The target is the minor curlin subunit of Pseudomonas, or possibly one domain of it.

Target sequence: MKRHAPFAATMALILQSGAAFAFDLLDNGDLAGNADLYEARQVIAGELQLHISQQGQHNLAMLDQQGDSLLGGIVQQGSHHEAYLLQQGSNLMASIWQQGYGNQAAILQFGYGNEAQIIQAGAHNTASIEQSGSGLYGRITQVGVGLHAQVRQR

Starting minibinder, 66 residues: MKIPAIDVIEFNRTGKDFDPEERKKLVEQAKENFRKRGYDPDKIKEYEQKDSDDDDSLLIVIYYED

Backbone model:
């Protein structure tokens, strides 16, 4: 029986660290390989796809999907990471990958056909992507300590 | 004046210099990602900025300007 996708449907998931999945996502020293994992996945028409993997302590992930044909993913490895992902619209793809300590990331997508990715490796890095248009592609890669980047696309 | 595609790469390496080969790999991956999504390679632009204090941080922006 299909219980699919009401339009005003909101899928909000809040996880705090204390559970660990064994993912084969980590490639020590190959940031490009790790960053490509979610790029190989496809948005599936009419589906809401949500993936959260947390390994370590005190990681916070919030993911809120409103619409249809959405793919959102958060992978946190280490401690004290914070990730927030909001998708509102259709045909949207977003992923956040954090490794290390105390990294903060936010992706906010509004509209149609947008794709965003944040990759953070290190400590106390802050990144955000906001997309409010259609057909947009945005990516932030941070490697280090105390880096700060913001992308806004329309 | 739209920038429909942008890849921001930012790094510093406390206590360790960033591997130049990894930098090159990230930049080439960004360009390949644009190509896979249909962006004209002739319109891909690059911008690079180093921190004014020294070589402790590097910002690379690869983008497509329509």
């Amino acid at each position: 029986m299909k219980r699919h996708a009401p339009f005003a449907a909101t899928m909000a998931l809040i996880l705090q660290s204390g559970a660990a999945f064994a993912f084969d996502l980590l490639d020590n020293g190959d940031l490009a390989g790790n960053a490509d994992l979610y790029e190989a996945r496809q948005v599936i028409a009419g589906e809401l796809q949500l993936h959260i993997s947390q390994q370590g302590q005190h990681n916070l992930a919030m993911l809120d999907q409103q619409g249809d044909s959405l793919l959102g993913g958060i992978v946190q490895q280490g401690s004290h990471h914070e990730a927030y992902l909001l998708q509102q619209g259709s045909n949207l793809m977003a992923s956040i990958w954090q490794q290390g300590y105390g990294n903060q990331a936010a992706i906010l997508q509004f509209g149609y056909g947008n794709e965003a990715q944040i990759i953070q490796a290190g400590a106390h890095n802050t990144a955000s992507i906001e997309q409010s248009g259609s057909g947009l592609y945005g990516r932030i890669t941070q490697v280090g300590v105390g880096l700060h980047a913001q992308v806004r696309q329309r | 004046m739209k920038i429909p595609a942008i890849d921001v790469i930012e790094f510093n390496r406390t206590g360790k210099d960033f591997d130049p080969e990894e930098r090159k790999k990230l930049v080439e991956q960004a360009k390949e990602n644009f190509r896979k999504r249909g962006y004209d390679p002739d319109k891909i632009k690059e911008y690079e900025q180093k921190d004014s204090d020294d070589d402790d941080s590097l910002l690379i922006v690869i983008y497509y300007e329509d």

The site centres on the target's β-strand from L136 to V145, with E115 and the stretch from L147 to Q153 nearby. The binder's first strand pairs with it, backbone to backbone, while a binder helix lies over Y137. Residues numbered above 100 belong to the target, and the rest are the binder's unless stated otherwise. All structures and binding changes here are computed, not measured.

## A5→I/E10→V

This mutant is predicted to impair binding severely. I5 rests on Y137 as alanine did. V10 keeps the backbone bonds to T141 and V143 but trades a hydrogen bond to Q142 for simple packing. Either branched side chain could be responsible.

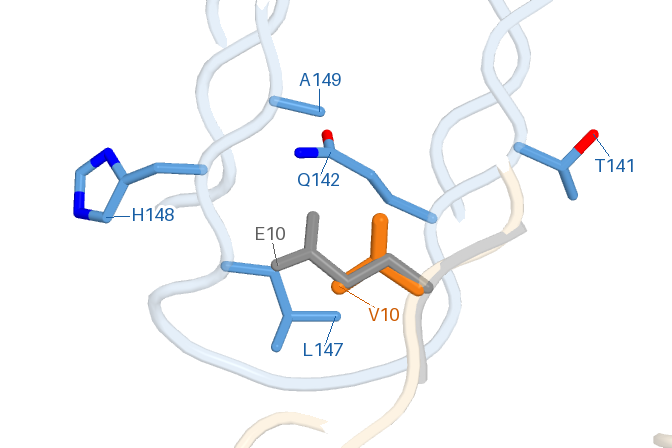
E10→V near the target's T141, Q142 and L147, with the old side chain gray, the new one orange and target residues blue. In every panel, a dashed line is a polar contact in that particular model; some don't hold up in repeat predictions, and the text doesn't count them.

## F11→E/K25→Y

Predicted binding hardly changes with F11→E/K25→Y. E11 touches V143 as phenylalanine did, while Y25 gives up a helix salt bridge to the target's D30. Neither the ring nor the bridge appears essential.

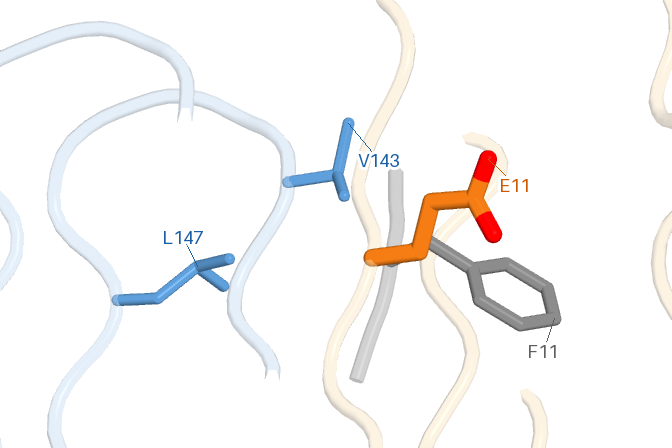
F11→E near the target's V143 and L147, with the earlier binder laid onto the new pose.

## F34→E

F34→E is predicted to impair binding greatly. This helix position still touches Y137, but a carboxylate is probably a poor substitute for an aromatic ring against the tyrosine.

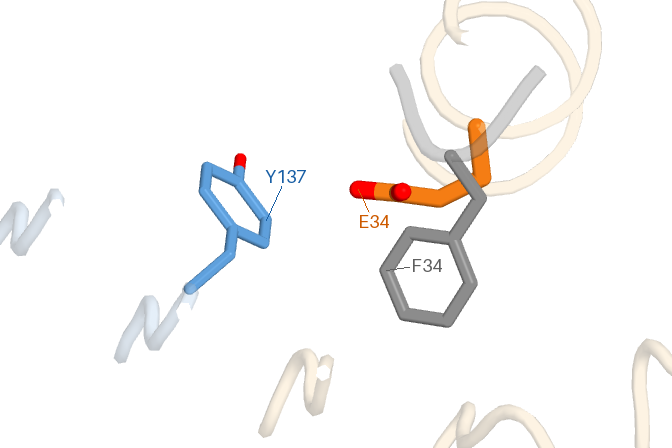
F34→E beside the target's Y137.

## A5→P/D7→N

Together these mutations are predicted to impair binding sharply, and no reliable pose emerges. A5 and D7 had packed on Y137 and R139. Proline may distort the pairing strand, and asparagine removes a negative charge beside the arginine.

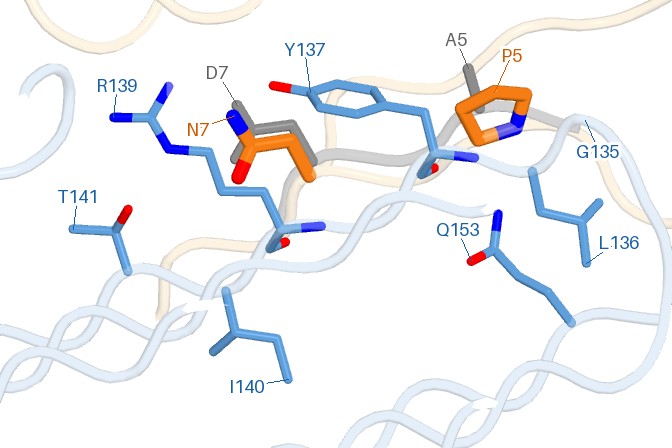
A5→P/D7→N laid onto the earlier pose, near the target's Y137 and R139.

## I3→V

I3→V leaves predicted binding about the same. The pose shifts, and this loop residue, which only grazed Q153, now hydrogen-bonds to it through the backbone. The starting design remains the running best.

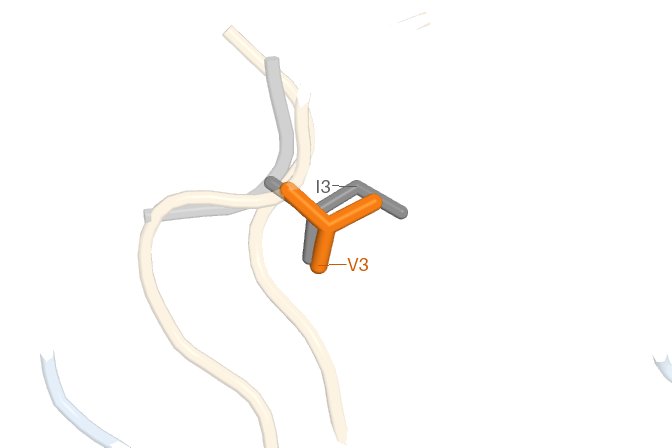
I3→V with the earlier binder laid onto the new pose and no target residue close enough to draw.

## D7→N/E22→N

A large impairment of binding is predicted for this pair. N7 still packs on R139, now without a charge, and N22 in the helix meets the target's L26. The pose shifts and N12 loses touch with L147. The two mutations' effects cannot be separated.

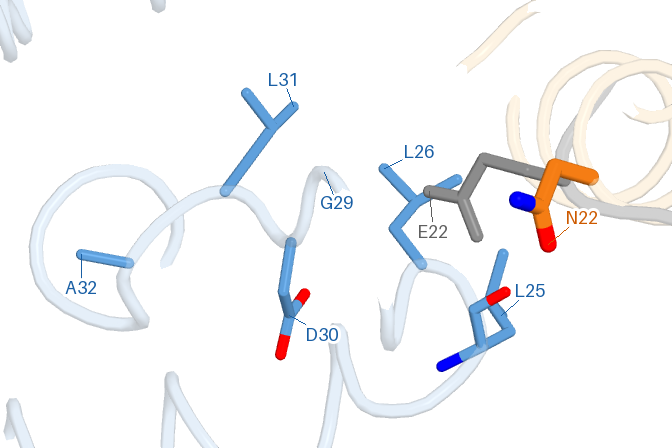
E22→N near the target's L26, G29, D30 and L31.

## I6→E

I6→E is predicted to impair binding heavily. The backbone bonds to Y137 and R139 survive, the side chain moves from Q153 to V151, and D7 even gains a salt bridge to R139. The likely cost is placing a charge against a nonpolar surface.

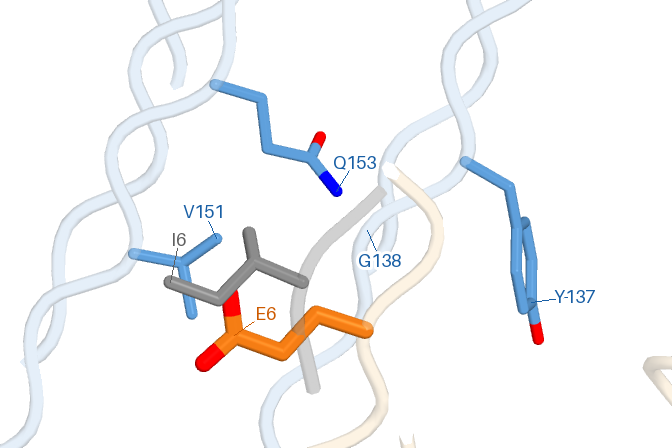
I6→E among the target's Y137, G138, V151 and Q153.

## D7→E

Lengthening this acid makes little difference to predicted binding. E7 stays against R139 and also reaches Y137 with a hydrogen bond. Either acid seems to suit the neighbouring arginine.

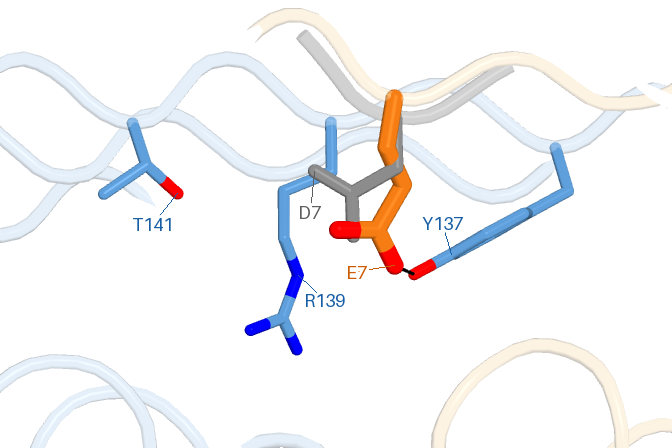
D7→E near the target's Y137, R139 and T141.

## Q29→E

With Q29→E, predicted binding holds steady. The helix glutamine only brushed the target, whereas glutamate forms a salt bridge with R139. An exposed ion pair may gain little over contact with water.

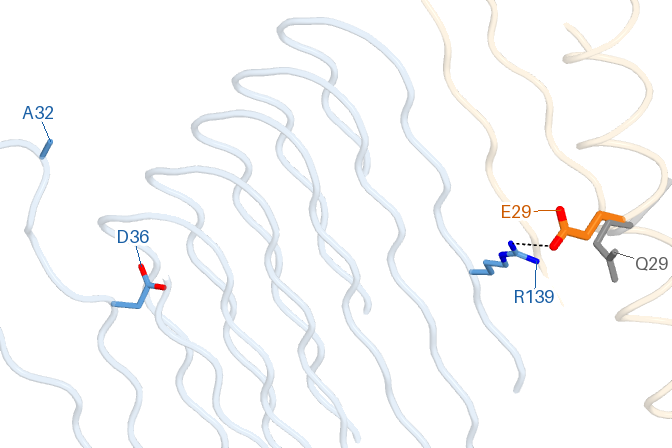
Q29→E near the target's A32, D36 and R139.

## E10→A/L59→Q

This mutant is predicted to improve binding and becomes the running best. A10 keeps the strand pairing and packs on Q142 without hydrogen-bonding to it. In the third strand, where leucine made no lasting contact, Q59 hydrogen-bonds to the backbone of H148. I6 gains V151, while N12 loses L147 and its backbone bond to V143. The benefit could come from the new polar contact, the removed charge, or both.

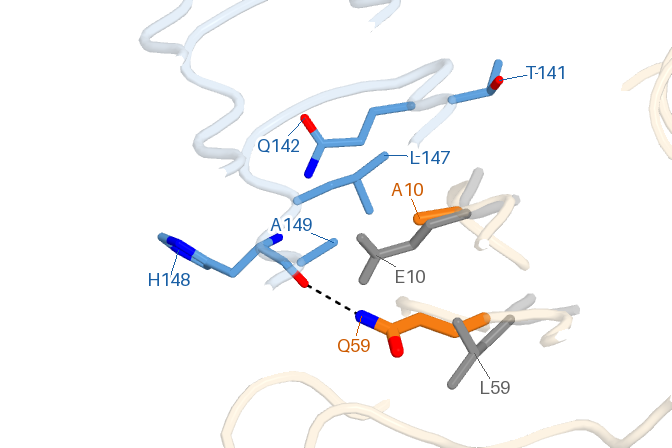
E10→A/L59→Q near the target's Q142, L147 and H148.

## D7→P/N12→L

D7→P/N12→L is predicted to impair binding drastically, leaving no dependable pose. D7 had packed on R139, and N12 had hydrogen-bonded to the backbone of V145. Proline fits poorly mid-strand and leucine's side chain cannot hydrogen-bond, so both are suspects.

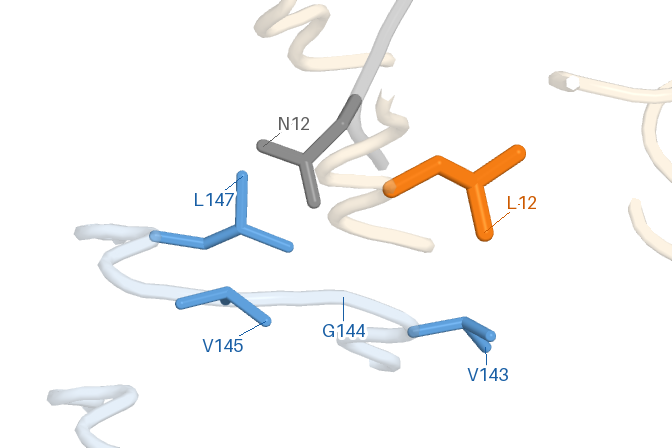
N12→L laid onto the earlier pose, near the target's V143, V145 and L147.

## E22→F

No real change in binding is predicted for E22→F. Glutamate had no lasting contact, and the ring now packs on the target's G29, L31 and V143. These added contacts bring no evident benefit.

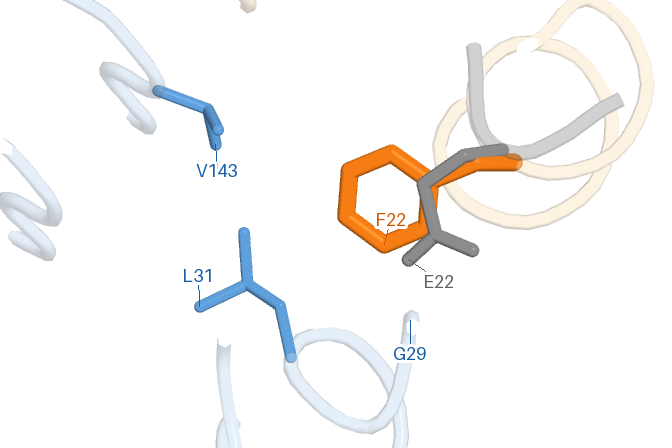
E22→F near the target's G29, L31 and V143.

## A10→N/N33→S

These mutations leave predicted binding roughly level. N10 restores a hydrogen bond to Q142 and packing on L147, while S33 drops the helix's hydrogen bond to the target's E39 and only skims Y137. Either both matter little or their effects cancel.

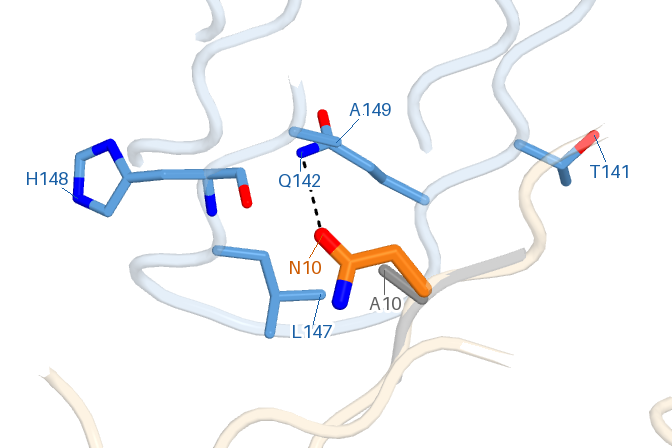
A10→N near the target's T141, Q142 and L147.

## I3→S

I3→S is predicted to improve binding, and it joins E10→A/L59→Q in the running best. Where isoleucine grazed Q153, S3 bonds to it through the backbone. V3 made that bond without benefit, so the contact alone does not explain the gain. A small polar residue may simply suit this loop.

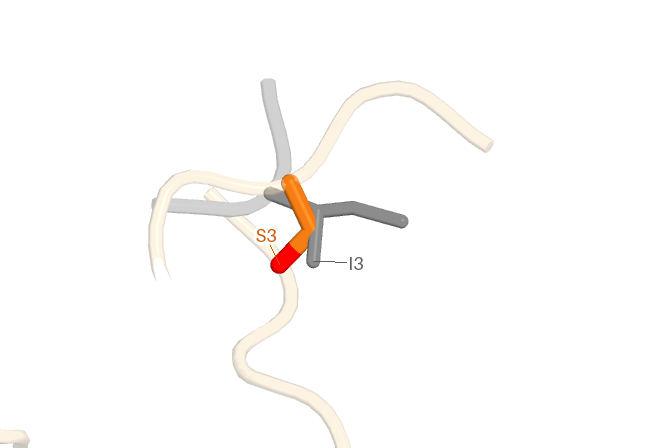
I3→S, with no target residue close enough to draw.

## A5→P

On its own, A5→P is predicted to impair binding. P5 still packs on Y137, but P4 loses its backbone bond to that residue and S3 its bond to Q153. Proline's rigid ring probably redirects the start of the strand, and new contacts from K2 to G135 and L136 do not compensate.

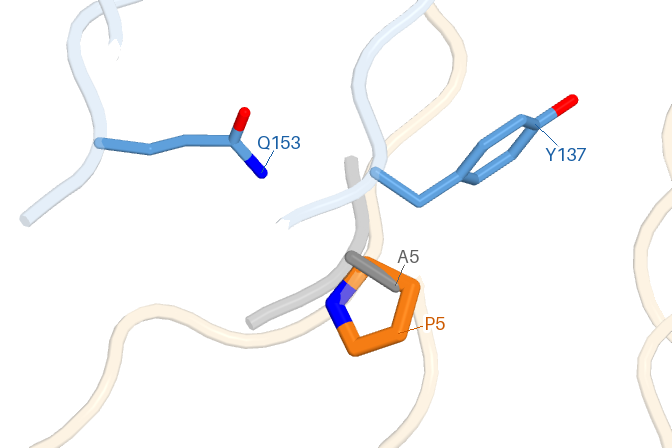
A5→P near the target's Y137 and Q153.

## N12→D

The prediction for N12→D is impaired binding. D12 keeps the bond to the backbone of V145, regains pairing with V143 and packs on G144 and L147. Contacts therefore do not explain the loss, though a charge may be unwelcome in this nonpolar corner.

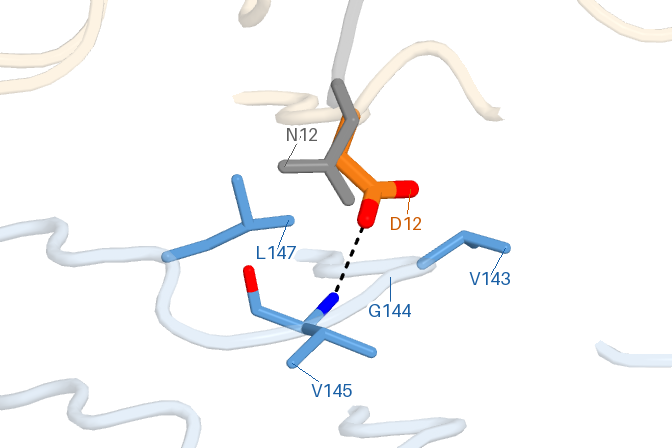
N12→D among the target's V143, G144, V145 and L147.

## A5→P/D7→E

This combination is predicted to impair binding. E7 again reaches Y137 and R139, but the bonds from S3 and P4 are lost just as with A5→P alone, which points to the proline.

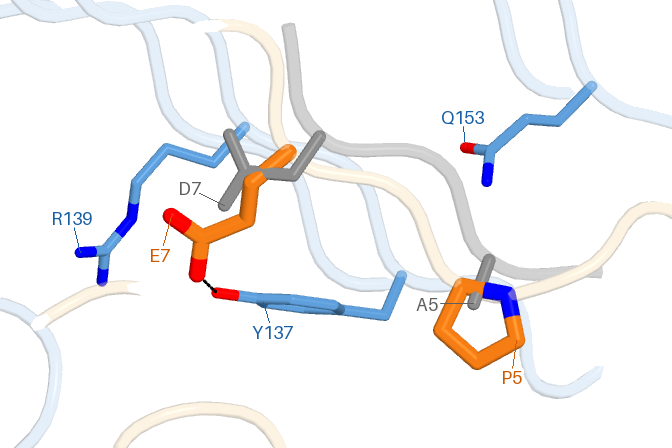
A5→P/D7→E near the target's Y137, R139 and Q153.

## A10→V

Predicted binding is essentially unaffected by A10→V. Valine keeps the strand pairing and adds L147, while I9 and F11 regain contact with T141 and V143. This tolerance suggests that isoleucine caused the loss in A5→I/E10→V, although the backgrounds differ.

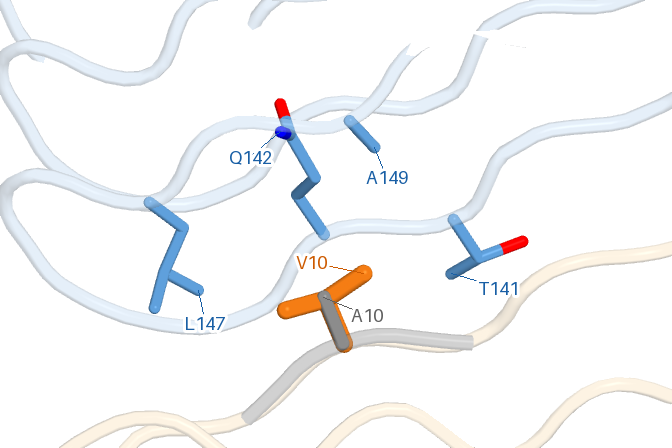
A10→V near the target's T141, Q142, L147 and A149.

## What the target wants

The best design overall carries I3→S/E10→A/L59→Q and is predicted to bind better than the start.

Final sequence: MKSPAIDVIAFNRTGKDFDPEERKKLVEQAKENFRKRGYDPDKIKEYEQKDSDDDDSLQIVIYYED

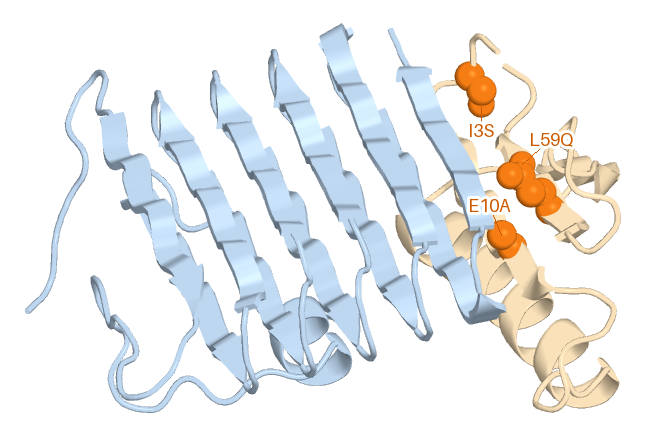
The final complex, with the target pale blue, the binder pale orange and the changed side chains as orange spheres.

The predictions favor a binder that extends the target's sheet, with the backbones of P4, I6, V8 and A10 bonding to Y137, R139, T141 and V143. They favor a nonpolar I6 toward V151 and Q153, and a small A5 and an aromatic F34 on Y137. R37 also lies on that tyrosine and pairs with E115, though it was never varied.

Polar residues fit around this core: serine at 3, either acid at 7 beside R139, a neutral asparagine at 12 by V145, and glutamine at 59 by H148. Position 10 accepts alanine, valine or asparagine.

The predictions disfavor proline within the pairing strand and acids at 6, 12 or 34. Isoleucine at 5 and asparagine at 7 are also suspect, although neither was tried alone. Extra helix contacts from 22 or 29 bring no predicted gain.